Scientist: The target is a transposase DDE domain-containing protein from Micromonosporaceae, possibly just one domain: MLNAVEKVLSSLTGVLFVADAMYTQTGHAEQITSRGAHLLLQAKGNQPTLHAQLKTLPWAKIPVGDRTRDRGHGRKETRTIKAVTLQIPSGIAFPRAQQAARIIRTRTVDGKTSRETAYLVTSLTAADAQPTDLQR

The starting design is an 82-residue minibinder: MRPRISVRRRGLFRLEAPPGRRRLSIEVFPYPRGRSSLRPRPYSEASREIRREALLLALEILFPGHPVSARDRRAVDRVLRR

Backbone model:
């Protein structure tokens, strides 16, 4: 019997749920955050509703939060992240959303360059997580 | 169908549900605000119990409408003993 631990067991402080998911139901985000945990959703181009909402944020006006560069074996990769604290209403169908991020990965192999964009939304605040902490 | 629960590293679990390959990762992370004025909680006993409850919640999220079974609970407990 863990009744004396129910407050600790119902508290998931320090836990982050990361999903590739198309979680459109607010119940999951509420269930997670009500227990003191955080949620981070990654939206790719094949998740059109959330992806479209995140894509419309004014990324051009947001300064680069972090950039990393890796080189080796005839390959170059640059990863650039911008993060923004969301205003309420945010236009993002994610309850308790506090930050959104955009990660651009540019990869050059044999002179050919490819670019991949990913968007994130999370309940983590800027005080909880800096841009480098949001990289996935 | 049973979820696959794997441990990627200390404090990081991955749950995968076939079919459709729905995935959910669980991380334990430090609290930045606690580093400057408050100490983070120790990860000893509380972090194990927190991980257990997080895994049980993850199963509920991955399989909505399906109660977490005794077999699922045993699988979680096996993973945590590693």
């Amino acid at each position: 019997m863990l009744n004396a631990v129910e407050k600790v067991l119902s508290s998931l402080t320090g836990v982050l749920f990361v999903a590739d998911a198309m979680y459109t139901q607010t119940g999951h985000a509420e269930q997670i955050t009500s227990r003191g945990a955080h949620l981070l959703l990654q939206a790719k181009g094949n998740q059109p509703t959330l992806h479209a909402q995140l894509k419309t944020l004014p990324w051009a006006k947001i300064p680069v939060g972090d950039r990393t560069r890796d080189r080796g074996h005839g390959r170059k990769e640059t990863r650039t992240i911008k993060a923004v604290t969301l205003q309420i209403p945010s236009g993002i169908a994610f309850p308790r959303a506090q930050q959104a991020a955009r990660i651009i990965r540019t990869r050059t192999v044999d002179g050919k360059t490819s670019r991949e964009t990913a968007y994130l939304v999370t309940s983590l605040t800027a005080a909880d997580a800096q841009p480098t902490d949001l990289q996935r | 169908m049973r979820p696959r629960i794997s441990v990627r590293r200390r404090g990081l679990f991955r749950l995968e549900a076939p079919p459709g390959r729905r995935r959910l990762s669980i991380e334990v992370f430090p609290y930045p605000r606690g580093r400057s004025s408050l100490r983070p909680r120790p990860y000893s006993e509380a972090s194990r119990e927190i991980r257990r409850e997080a895994l049980l919640l993850a199963l509920e999220i991955l399989f909505p409408g399906h109660p977490v079974s005794a077999r699922d609970r045993r699988a979680v407990d096996r993973v945590l003993r590693r």

Where does it sit?

Colleague: Its third strand pairs with the target strand around L16 to V18, while its helix covers target L12, V15, F17 and I32. All structures and changes in binding here are computed, not measured.

Scientist: The first step mutates the binder with L24->R + I26->V + R33->P. L24 touches target F17 and A19, I26 touches F17, and R33 grazes D128. What happens?

Colleague: The modelled interface improves, making this the working design. R24 lies against target Y23, V26 has little contact and P33 none that lasts. The pairing shifts, with binder E27 now bonding to target V18 and F29 to L16. That new register may explain the gain.

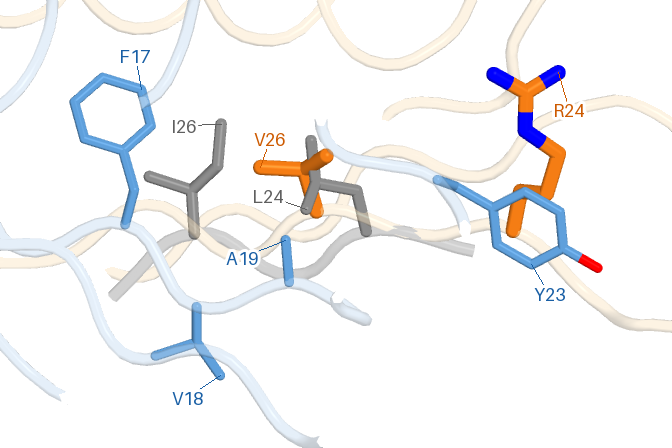
L24->R and I26->V near target F17 and Y23, with old side chains gray, new ones orange and the target blue. Each close-up shows one of several predicted models, with close polar atoms joined by dashes; some don't hold up in repeat predictions, and the text doesn't count them.

Scientist: What about V26->L + L57->F + I61->F? V26 skims target F17, L57 meets F17 and Q31, and I61 meets T24 and H28.

Colleague: That is expected to reduce affinity sharply. L26 reaches target F17 and A19, and both rings add I32, so the contacts don't explain it. The extra bulk may fit poorly.

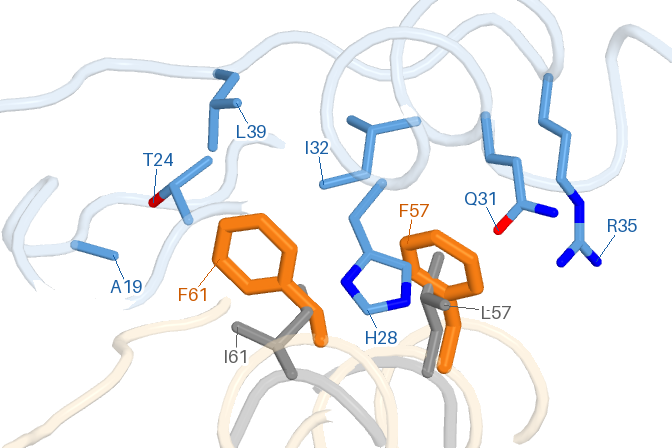
L57->F and I61->F beside target H28, Q31 and I32.

Scientist: And E53->D + L57->R? E53 has a salt bridge to target R35, and L57 rests on F17 and Q31.

Colleague: The modelled interface deteriorates badly, and the pose moves. The shorter D53 loses the bridge, while R57 touches target L12 and approaches R35, probably replacing attraction with repulsion.

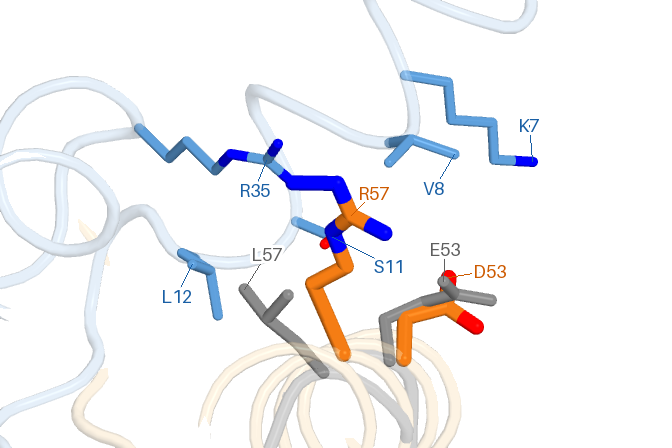
L57->R and E53->D near target L12 and R35.

Scientist: Take E27->Y + F29->L + L57->I. E27 pairs with target R136, F29 covers L16 and V18, and L57 is still on F17 and Q31.

Colleague: This is computed to be unfavorable. The backbone bonds survive, L29 keeps target L16, and I57 meets F17 and I32. Y27 rests on V18 but cannot form the salt bridge, a possible cost.

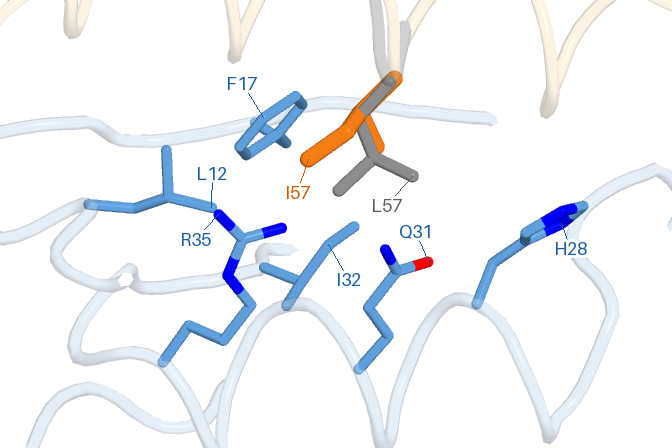
L57->I among target F17, Q31 and I32.

Scientist: How about L15->V + F29->L + P30->F? L15 has no stable contact, F29 covers target L16 and V18, and P30 brushes G14.

Colleague: It is predicted to boost binding and becomes the working design. L29 holds target L16, F30 covers V15, and binder L38 gains L124 and A129, though E27's salt bridge drops out here. The added nonpolar contact plausibly helps, but no mutation is isolated.

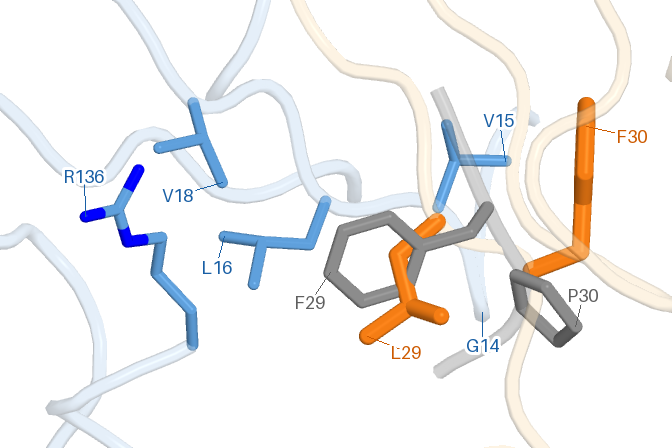
F29->L and P30->F by target G14, V15 and L16.

Scientist: Next is F30->I + Y31->E + L57->K. F30 touches target V15, Y31 spans G14 to L16, and L57 now meets F17 and I32.

Colleague: The design is less likely to bind, by the model. I30 keeps target V15, but E31 loses hold. K57 hydrogen-bonds to Q31 yet sits near positive R35. Lost ring packing and repulsion could both contribute.

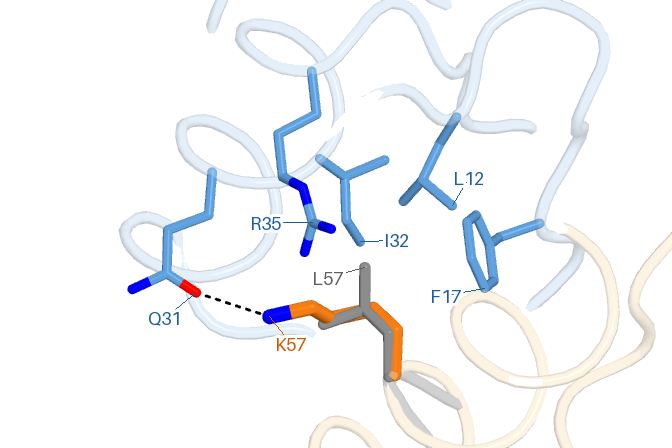
L57->K near target F17, Q31 and R35.

Scientist: Then L29->A + F30->R + H66->E? L29 lies on target L16 and F30 on V15, while H66 has no regular partner.

Colleague: Binding is predicted to diminish. A29 keeps only its backbone bond, R30 just grazes target G14, and E66 stays free. Binder Y31 also leaves V15, so uncovering that nonpolar residue may be the problem.

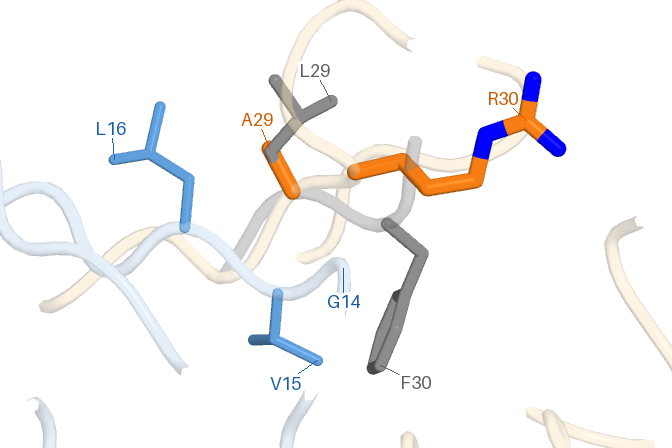
L29->A and F30->R along target G14, V15 and L16.

Scientist: Suppose L29->A + F30->W + R35->E, with the same starting contacts at 29 and 30, and binder R35 skimming target A127 and D128.

Colleague: That is computed to be strongly unfavorable. A29 again loses its packing, and E35 has no lasting contact. W30 covers target G14 and V15 while binder Y31 loses both, suggesting that the larger ring displaces its neighbor.

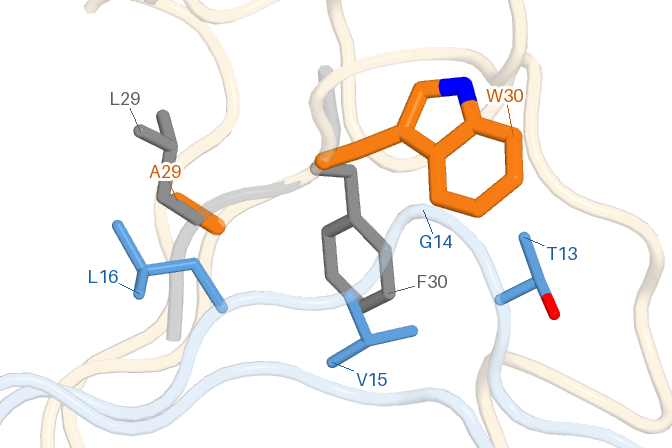
L29->A and F30->W beside target T13 to L16.

Scientist: What of S36->G + I50->K? S36 lightly touches the target around D128, and I50 brushes S11, L12 and V15.

Colleague: The pair is expected to enhance affinity and joins the working design. K50 lies along target L12 and V15 and hydrogen-bonds to the T13 backbone, suiting lysine's long nonpolar stem and charged tip. G36 makes little contact, but its flexibility may allow binder S37's new backbone bond with D128.

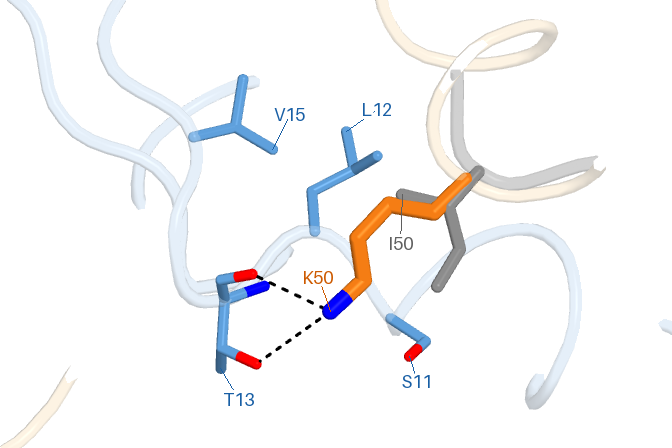
I50->K beside target L12, T13 and V15.

Scientist: Consider Y31->W + R41->K + L57->T. Y31 spans target G14 to L16, R41 has no stable partner, and L57 meets F17 and I32.

Colleague: The modelled interface deteriorates. W31 adds target H38 and L124, T57 keeps both contacts, and K41 remains free. Binder S37 loses its bond, perhaps because the bigger ring disturbs the loop.

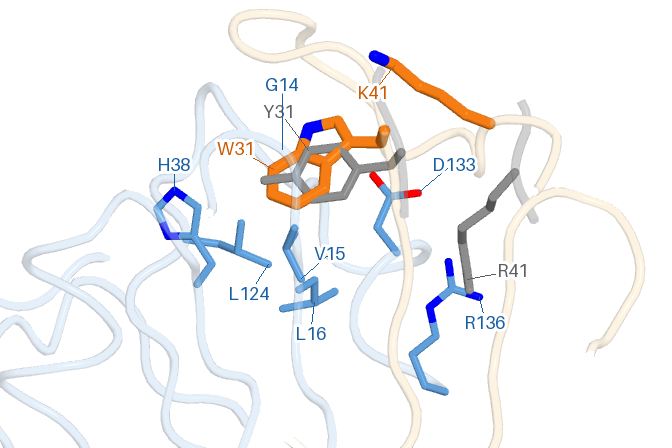
Y31->W and R41->K with target V15, L16, H38 and L124.

Scientist: And L29->R + L57->A + A58->S? L29 touches target L16, L57 touches F17 and I32, and A58 touches F17.

Colleague: Affinity is expected to fall. R29 adds target V18 but nears positive R136, A57 loses I32, and polar S58 sits on F17. Repulsion and thinner nonpolar cover are plausible causes.

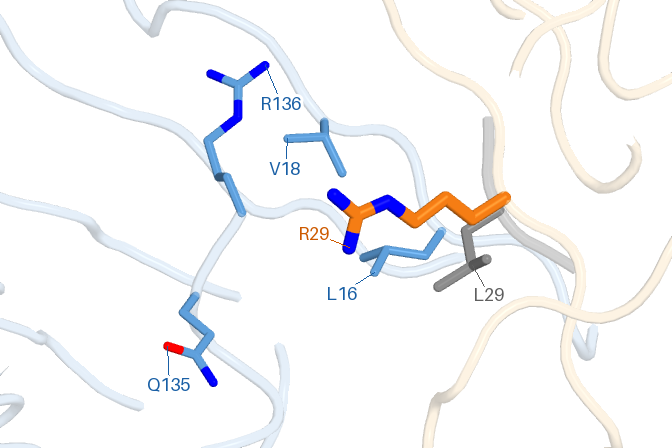
L29->R near target L16, V18 and R136.

Scientist: What about V28->M + L57->K + A58->P? All three touch target F17, and L57 also touches I32.

Colleague: By the model, binding becomes less likely. M28 adds target V15, but K57 loses I32 and approaches R35. P58 keeps F17, though proline may distort the helix.

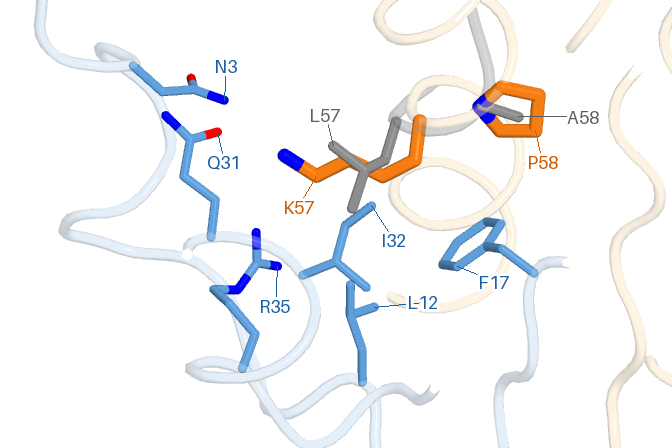
L57->K and A58->P by target F17, I32 and R35.

Scientist: Now V26->A + G36->A + R39->P. Each has only glancing contact: V26 near target F17, G36 near D128, and R39 near D133.

Colleague: The combination is computed to be unfavorable. A26 stays marginal and P39 loses touch. A36 meets target L124 and bonds to the D128 backbone, but binder S37 loses its own bond and L38 leaves A129. The rearranged loop may fit less well.

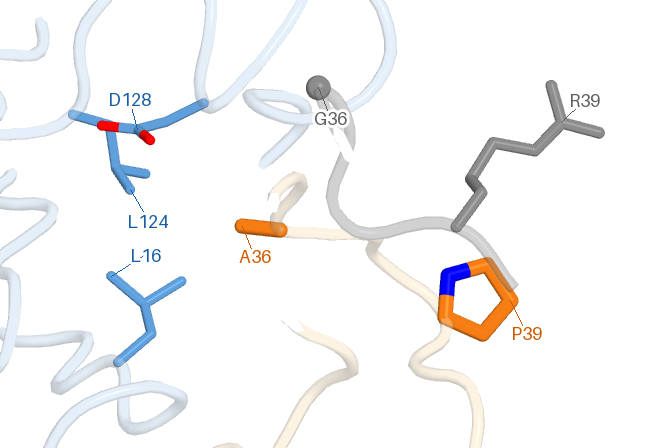
G36->A and R39->P with target L16, L124 and D128.

Scientist: How does L38->Y + K50->Q + A54->M fare? L38 sits among target L124, A129 and D133, K50 holds L12, T13 and V15, and A54 touches V15.

Colleague: It is predicted to diminish binding greatly. M54 keeps target V15, but Q50 disengages, and Y38 trades A129 and D133 for D128. Two anchors seem to weaken together.

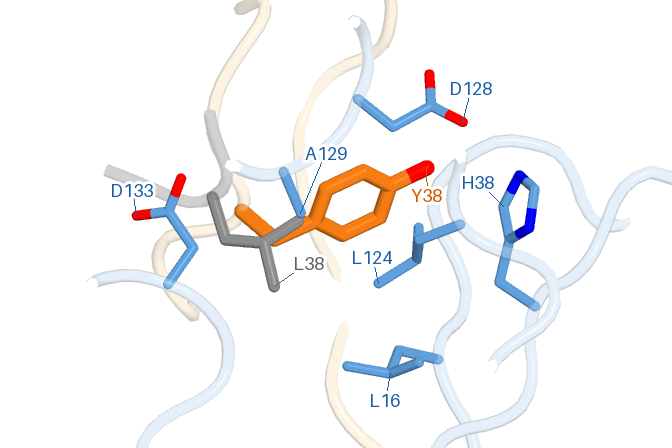
L38->Y among target L124, D128, A129 and D133.

Scientist: And S25->T + L29->K + P42->D? S25 grazes target V18 and A19, L29 rests on L16, and P42 has no steady partner.

Colleague: Predicted binding is essentially unchanged, so the working design stays. T25 remains peripheral and D42 free. K29 loses its packing on target L16 but keeps the backbone bond, suggesting that this packing is dispensable.

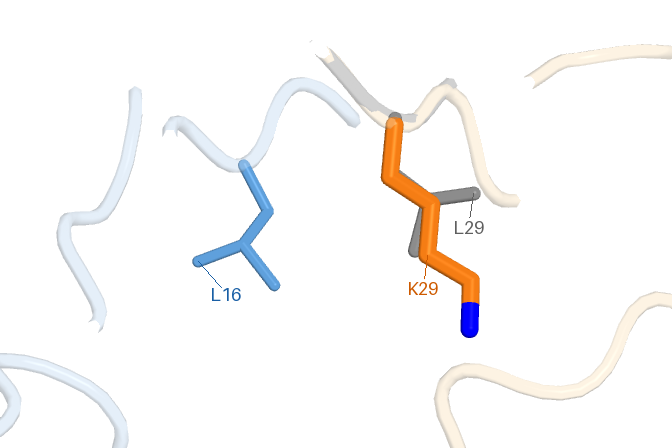
L29->K beside target L16.

Scientist: Take E27->M + G36->K + L38->N. E27 again pairs with target R136, G36 skims the D128 loop, and L38 sits among L124, A129 and D133.

Colleague: A large drop in affinity is expected. M27 touches target V18 without the bridge, K36 finds no partner, and N38 meets only D128. Binder R39 gains a bridge to D133, but polar asparagine probably replaces leucine poorly.

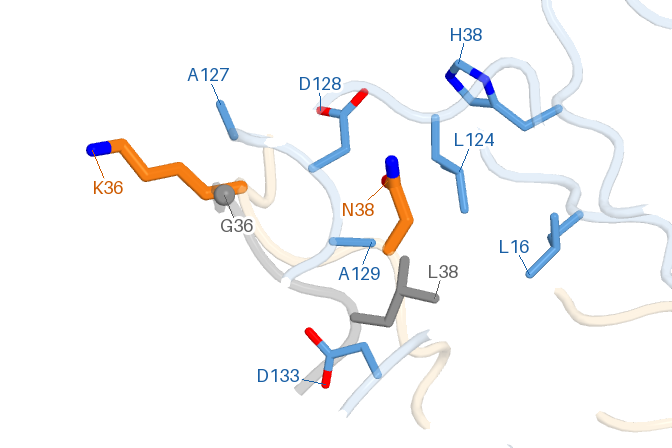
L38->N and G36->K near target L124, D128 and D133.

Scientist: What about Y31->R + S37->G + L38->M? Y31 spans target G14 to L16, S37 bonds to D128, and L38 holds L124, A129 and D133.

Colleague: The modelled interface deteriorates. R31 and G37 retain only faint contact, and M38 keeps target L124 but swaps the others for D128. The loop probably loosens at several points.

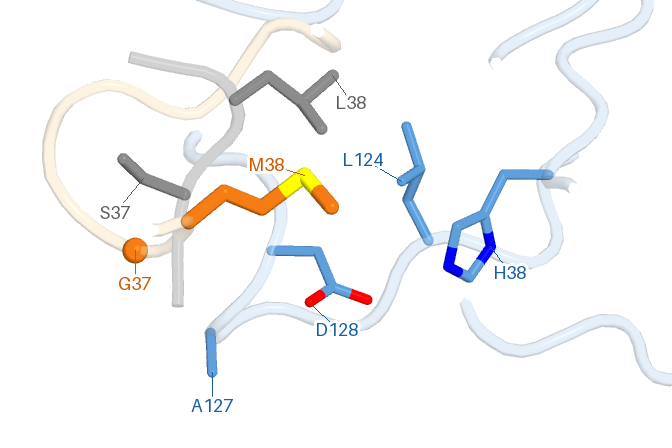
L38->M and S37->G by target L124, A127 and D128.

Scientist: Which design comes out best?

Colleague: The one carrying L15->V + L24->R + I26->V + F29->L + P30->F + R33->P + S36->G + I50->K. Its interface is confidently modelled, and it is far more likely to bind than the start, by the model: MRPRISVRRRGLFRVEAPPGRRRRSVEVLFYPPGRGSLRPRPYSEASREKRREALLLALEILFPGHPVSARDRRAVDRVLRR

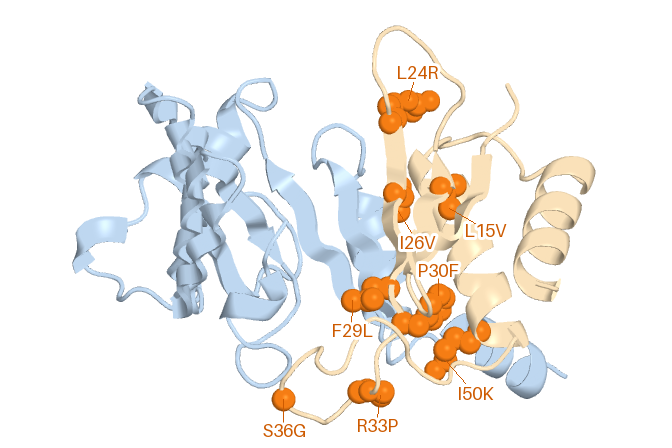
The final complex, with the target pale blue, the binder pale orange and changed side chains as orange spheres.

Scientist: So what does this target want?

Colleague: The predictions favor backbone pairing from binder 27, 29 and 31 to target V18, L16 and G14, with aromatic F30 and Y31 over the V15 region. They favor aliphatic binder V28, L57, A58 and I61 around target F17, and acidic E27 and E53 facing target R136 and R35. Binder K50 suits the target's T13 loop, while G36, S37 and L38 suit the stretch around D128.

They disfavor positive charge at binder 57, tryptophan at 30 or 31, charge at 31, and replacing L38. Since the mutations come in groups, each single-position preference remains an inference.